# Nanobody design against the Actinomycetes mini-circle protein

Target, the mini-circle protein (possibly a single domain): MTSEQERAALLLALGSARRHVLDQAAGMDEAQLRAVVAPSGWSTLGLLRHLTLSDERYWFEVVVAGGPLDFWPEGPNGDWVVADDEDPDAVLTAYRHAIATSDRILAGVDLDAPPRRPEPGWADSGAFPTVRSVVLHVIVETSTHAGQLDLVREVLDGHQHLVL

Starting nanobody, numbered sequentially along the chain: QVQLVESGGGVVQAGGSLRLSCAASGSIGWIESMAWYRQAPGNVRRLVAAIRSPPTTINYEDSVRGRFTISRDNAENTVSLQMNSLKPEDTAIYYCNVQYKDELGIFRGESWGQGTQVTVSS

All structures and binding effects described here were computed, not measured.

## Round 1

The edit was isoleucine 106 to serine, in the binder's CDR3. Ile106 had made no lasting contact with the target.

The serine variant was predicted to bind more strongly than the starting design, and it became the running best. Ser106 made no lasting contact either, so the contacts did not explain the gain. A small polar group may suit a loosely engaged loop position better than a hydrophobic one.

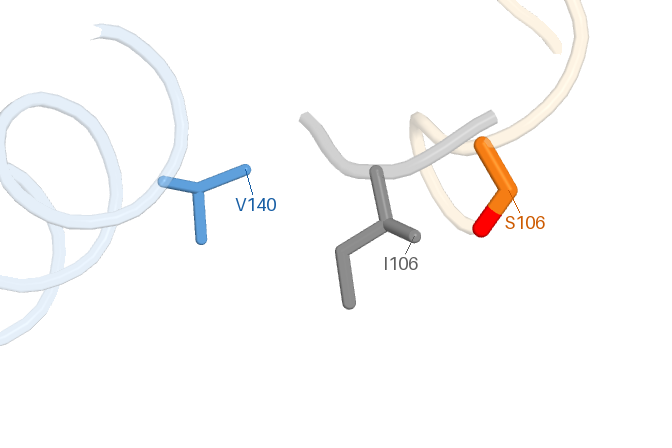
Isoleucine 106 to serine near target Val140, with the old side chain in gray, the new one in orange and the target in blue. Here and below, any dashes link polar atoms that lie close in one sampled model; the text goes by what most predictions agree on, which may be fewer bonds.

## Round 2

In CDR2, the edit was proline 55 to leucine. Pro55 had rested against the target's helical Tyr58 and its loop residues Leu69 and Trp72.

The leucine variant was a far worse predicted binder than the running best and was dropped. No reliable bound arrangement emerged. Leucine kept the hydrophobic character, so proline's compact ring or its restraint on the backbone probably mattered.

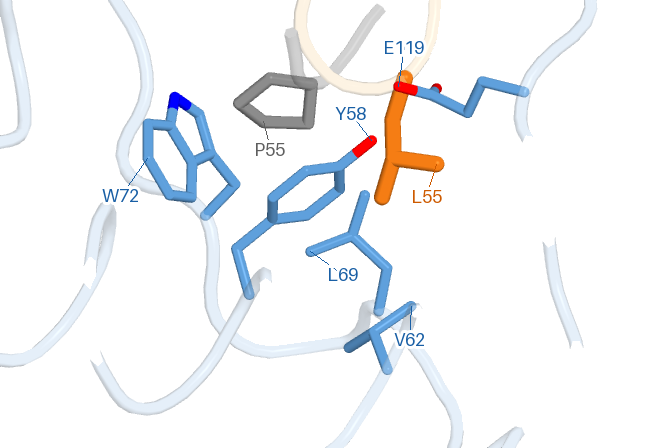
Proline 55 to leucine, overlaid on the earlier design's pose, with target Tyr58, Leu69 and Trp72.

## Round 3

Arginine 52 to isoleucine changed a CDR2 residue that had only grazed target Pro76.

Set against the running best, the variant's computed affinity came out far behind, and the edit was discarded. The complex could not be modelled with confidence. So faint a contact did not account for the loss, though arginine may have supported the loop's shape or supplied a useful positive charge.

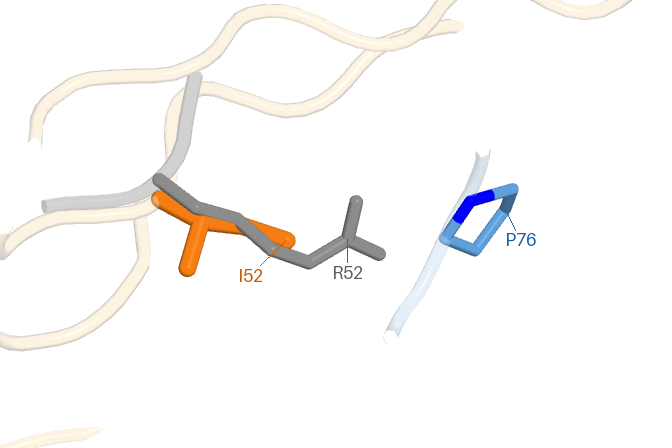
Arginine 52 to isoleucine beside target Pro76.

## Round 4

The edit was proline 55 to valine, at the binder's contact with target Tyr58, Leu69 and Trp72.

The predicted affinity with valine trailed that of the running best by a wide margin, so proline stayed. The binder's placement was again uncertain. Valine is close to proline in size, which suggested that leucine's bulk had not been the whole problem and that the ring itself counted.

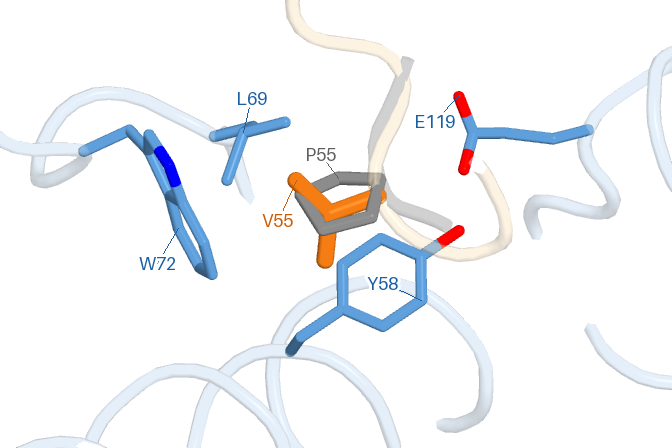
Proline 55 to valine among target Tyr58, Leu69, Trp72 and Glu119.

## Round 5

Threonine 57 to serine removed a methyl group from a CDR2 residue that had lain against target Trp72.

In a word, the prediction was worse, and threonine was retained. Ser57 had no persistent contact with the target. Both residues carry a hydroxyl, so the methyl probably provided the useful nonpolar surface against the tryptophan ring.

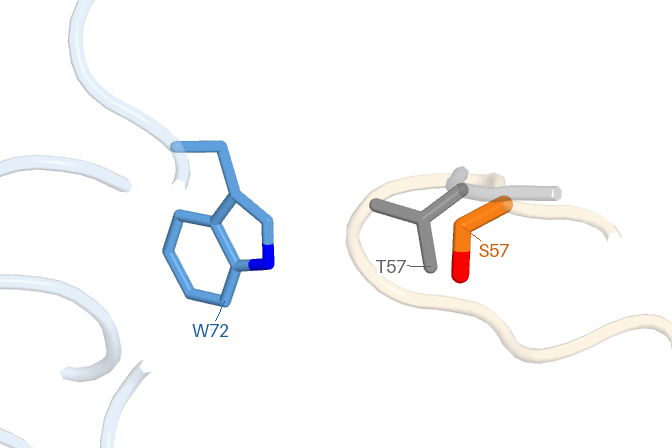
Threonine 57 to serine next to target Trp72.

## Round 6

The edit was serine 106 to leucine, where the CDR3 serine had held no steady contact.

The leucine variant appeared in the model to bind less strongly than the running best and was set aside. Leu106 found no stable partner on the target. Serine had now outperformed both isoleucine and leucine, perhaps because they exposed hydrophobic surface without burying it in return.

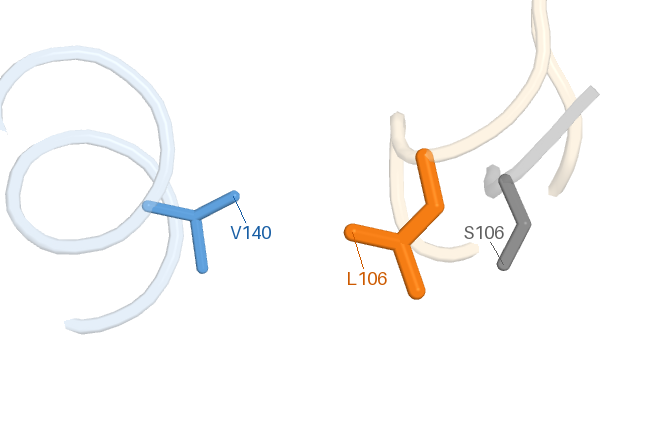
Serine 106 to leucine near target Val140.

## Round 7

Three edits came together: glycine 29 to phenylalanine in CDR1, and threonine 56 to valine and threonine 57 to glutamate in CDR2. Gly29 had brushed target Ser125. Thr56 had hydrogen-bonded to target Glu119 through both backbone and side chain, and Thr57 had leaned on target Trp72.

This variant was a much poorer predicted binder than the running best, and none of the edits was kept. It gave no trustworthy binding geometry. Valine lacks threonine's hydrogen-bonding hydroxyl, glutamate brought charge to a nonpolar contact, and phenylalanine added bulk where there had been none. Any of these could have contributed.

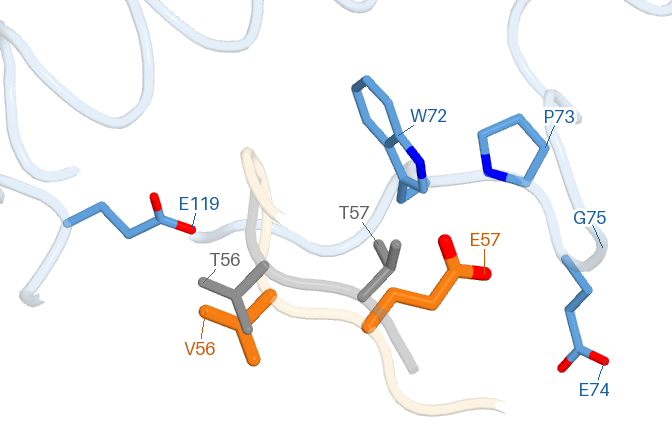
Threonine 57 to glutamate and threonine 56 to valine, with target Trp72, Glu74 and Glu119.

## Round 8

The edit was serine 53 to aspartate, in CDR2. Ser53 had lightly touched the target loop at Glu119, Gly121 and Trp122.

The variant's modelled affinity came out behind that of the running best, so serine stayed. Asp53 put a negative charge close to target Glu119. Binder Thr56 lost a hydrogen bond to Glu119, and the binder's framework Arg72 lost its bond to the backbone of target Gly121. Repulsion between the two carboxylates probably unsettled the surrounding network.

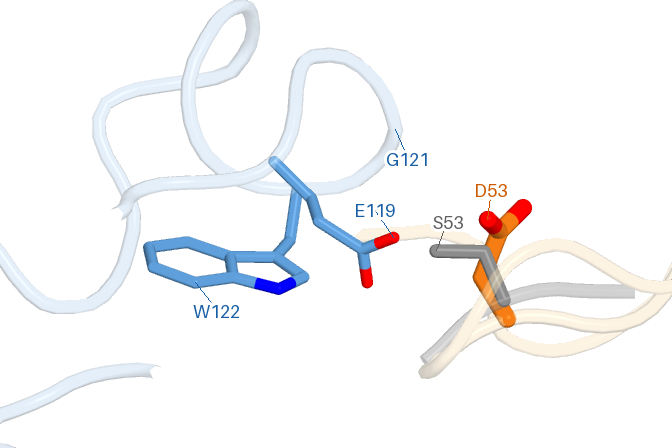
Serine 53 to aspartate beside target Glu119, Gly121 and Trp122.

## Round 9

Proline 54 to valine altered the CDR2 residue that had nestled against target Tyr58, Trp59 and Trp122.

The predicted affinity with valine exceeded that of the running best, and the edit was carried forward. Val54 kept Tyr58 and Trp59 but gave up Trp122. Elsewhere, binder Ser53 settled against target Gly121, and the backbone of binder Leu104 formed a hydrogen bond to target His137. Removing this ring may have let the binder seat differently while still presenting a hydrophobic group to the aromatic helix face.

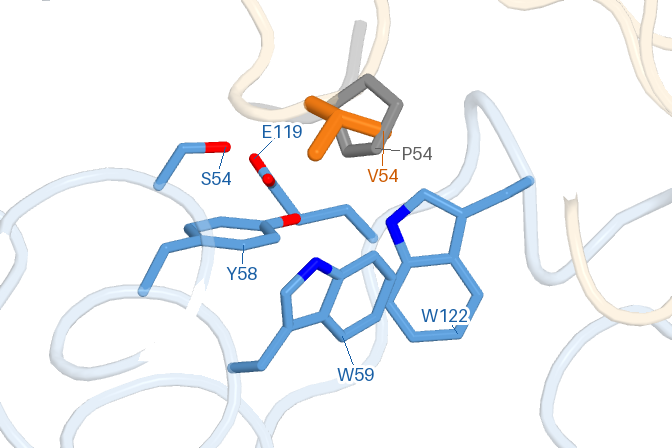
Proline 54 to valine among target Tyr58, Trp59, Glu119 and Trp122.

## Round 10

The edits were glutamate 32 to lysine in CDR1, valine 54 to alanine in CDR2 and leucine 104 to phenylalanine in CDR3. Glu32 had had no regular partner on the target. Val54 had contacted target Tyr58 and Trp59, and Leu104 had bonded to target His137 through its backbone.

The one-word summary of the prediction was better, and all three edits entered the running best. Ala54 retained both aromatic contacts and added a backbone hydrogen bond to target Glu119. Phe104 preserved the His137 bond, while Lys32 stayed unengaged. The smaller alanine may have let the backbone approach Glu119, and lysine may have suited the acidic target, but no edit could be credited separately.

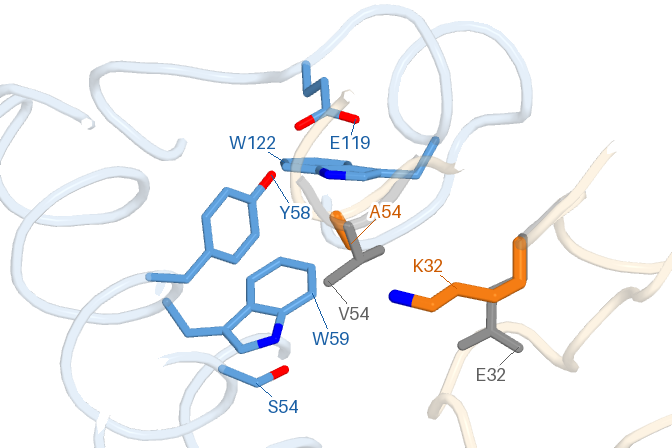
Valine 54 to alanine and glutamate 32 to lysine, with target Tyr58, Trp59, Glu119 and Trp122.

## Round 11

This round combined alanine 54 to glutamate, lysine 101 to threonine and serine 106 to leucine. Ala54 had touched target Tyr58 and Trp59 and bonded to Glu119. In CDR3, Lys101 and Ser106 had only skimmed target Glu141 and Val140, respectively.

The variant was predicted to bind far less strongly than the running best and was not kept. Glu54 held the aromatic contacts but lost the Glu119 bond, and Thr101 had no steady contact. Leu106 packed against Val140, binder Arg52 gained a salt bridge to target Asp79, and Ser53 gained a backbone hydrogen bond to target Trp122. These additions may have been outweighed by an acidic side chain among aromatic rings near Glu119, although leucine 106 had also fared worse on its own.

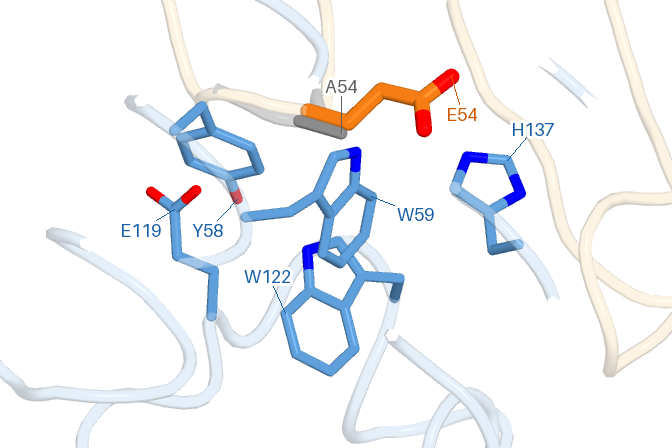
Alanine 54 to glutamate, with target Tyr58, Trp59, Glu119, Trp122 and His137.

## Round 12

The edit was tyrosine 100 to tryptophan, at a CDR3 position with no sustained target contact.

The tryptophan variant was about as good a predicted binder as the running best, which stayed unchanged. Trp100 did not engage the target either, so the larger ring probably had nothing to add.

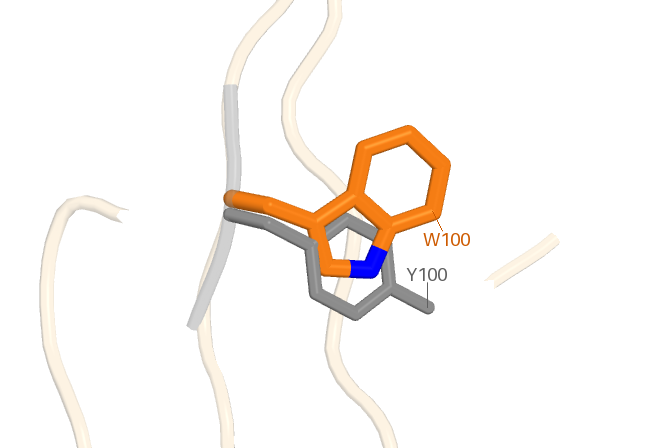
Tyrosine 100 to tryptophan, with no target residue near enough to be drawn.

## Round 13

Proline 55 to aspartate replaced the ring lying against target Tyr58, Leu69 and Trp72 with a carboxylate.

Compared with the running best, the computed affinity fell far behind, and the edit was dropped. No dependable complex was obtained. Beyond the loss of the ring, a charge was probably ill suited to this hydrophobic patch.

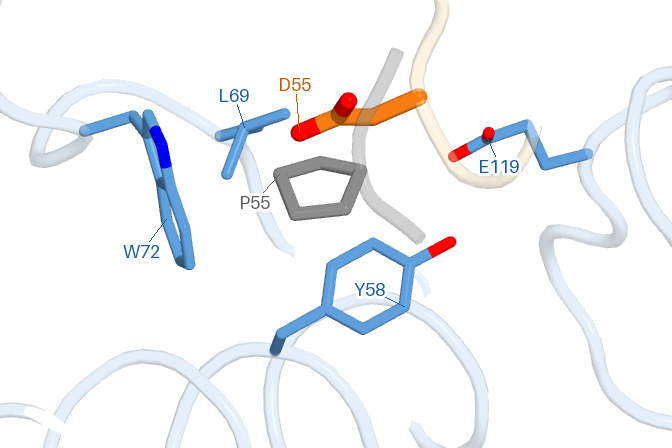
Proline 55 to aspartate, overlaid on the earlier design's pose, with target Tyr58, Leu69, Trp72 and Glu119.

## Round 14

The edit was proline 55 to threonine, again facing target Tyr58, Leu69 and Trp72.

The expected affinity with threonine lagged far behind that of the running best, and proline remained. The binding mode was unresolved. Hydrophobic, charged and neutral polar replacements had now all fared alike, pointing to proline's shape and backbone constraint as the likely requirement.

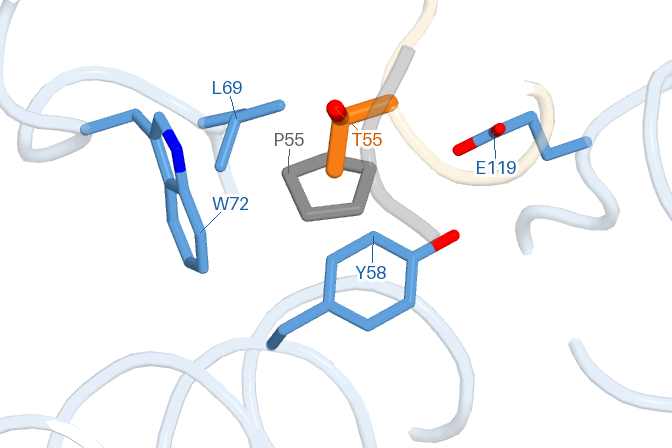
Threonine in place of proline 55, overlaid on the earlier design's pose, with target Tyr58, Leu69, Trp72 and Glu119.

## Round 15

The edits were tryptophan 30 to phenylalanine, alanine 54 to proline and glycine 105 to phenylalanine. Trp30, in CDR1, had covered target Trp122, Ala127 and Phe128. Ala54 had met target Tyr58 and Trp59 and bonded to Glu119, while Gly105, in CDR3, had grazed target His137 and Glu141.

In short, the prediction was far worse, and the running best stood. Phe30 no longer reached Ala127, and Phe105 made no lasting contact. Pro54 regained Trp122 but, having no backbone NH, lost the Glu119 bond. The binder's Ser53 contact with Gly121 and Phe104 bond to His137 also vanished. This mirrored round 9 and suggested that proline contributed, though the other edits may have too.

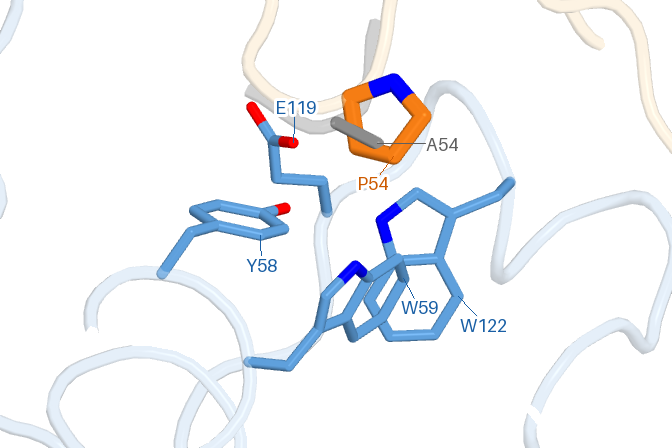
Alanine 54 to proline among target Tyr58, Trp59, Glu119 and Trp122.

## Round 16

Alanine 54 to isoleucine was combined with glutamate 103 to leucine and serine 106 to lysine. Ala54 had contacted target Tyr58, Trp59 and Glu119. In CDR3, Glu103 and Ser106 had made glancing contact with target Phe128 and Val140, respectively.

The variant seemed, by prediction, to bind much less strongly than the running best and was discarded. Ile54 touched Tyr58, Trp59 and target Trp122 but lost the Glu119 bond. Leu103 packed against Phe128 and took over the backbone bond to target His137 from Phe104, while Lys106 had no steady partner. Extra bulk at 54 may have displaced CDR2, but the three effects could not be separated.

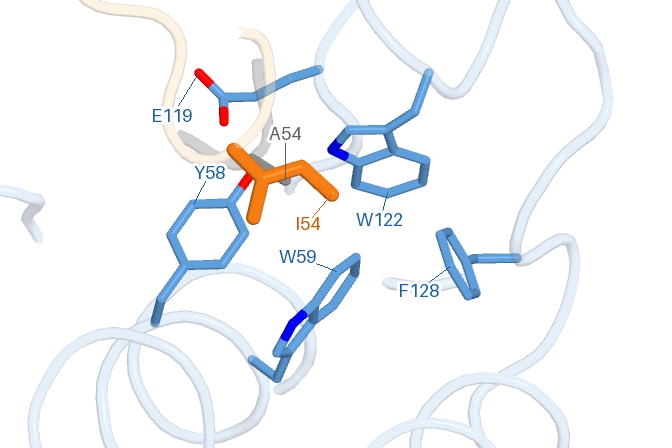
Alanine 54 to isoleucine, with target Tyr58, Trp59, Glu119, Trp122 and Phe128.

## The final design

The best design came from round 10 and differed from the start by Lys32, Ala54, Phe104 and Ser106. Its interface was modelled with confidence, and its predicted binding was far better than the starting design's.

Final sequence: QVQLVESGGGVVQAGGSLRLSCAASGSIGWIKSMAWYRQAPGNVRRLVAAIRSAPTTINYEDSVRGRFTISRDNAENTVSLQMNSLKPEDTAIYYCNVQYKDEFGSFRGESWGQGTQVTVSS

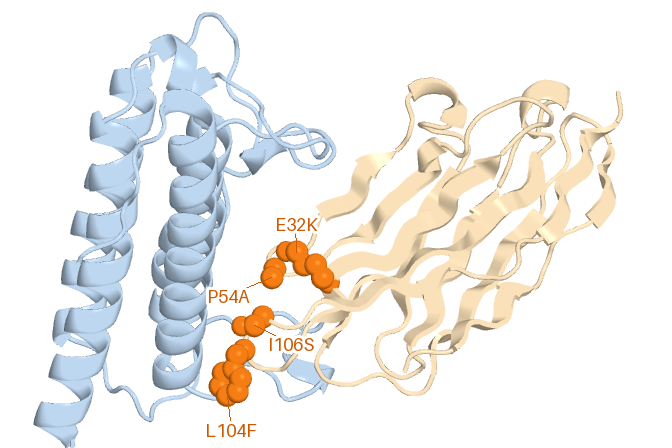
The final complex, with the target in pale blue, the binder in pale orange and the side chains that differ from the start as orange spheres.

## What the predictions favored for this target

CDR2 carried most of the interface. The predictions favored proline at binder position 55, against target Tyr58, Leu69 and Trp72. At 54 they favored a small nonpolar residue, with alanine in the best design touching Tyr58 and Trp59 and bonding to Glu119 through its backbone. They also favored an uncharged serine at 53, against target Gly121, and threonine at 57, with its methyl on Trp72. Thr56 supplied hydrogen bonds to Glu119, though it was never changed alone.

Around this core, the binder's large aromatic Trp30 lay on target Trp122, Ala127 and Phe128, and the backbone of Phe104 bonded to target His137. Binder Asn59, Arg72 and Asn74, none of them edited, met target Pro76, Gly121 and Asp124, respectively.

The predictions argued against replacing binder Pro55, swapping Arg52 for isoleucine, placing negative charge near target Glu119, or putting a large hydrophobic residue at 106, where serine did best. Larger residues at 54 were also suspect, although they were tried only in combination.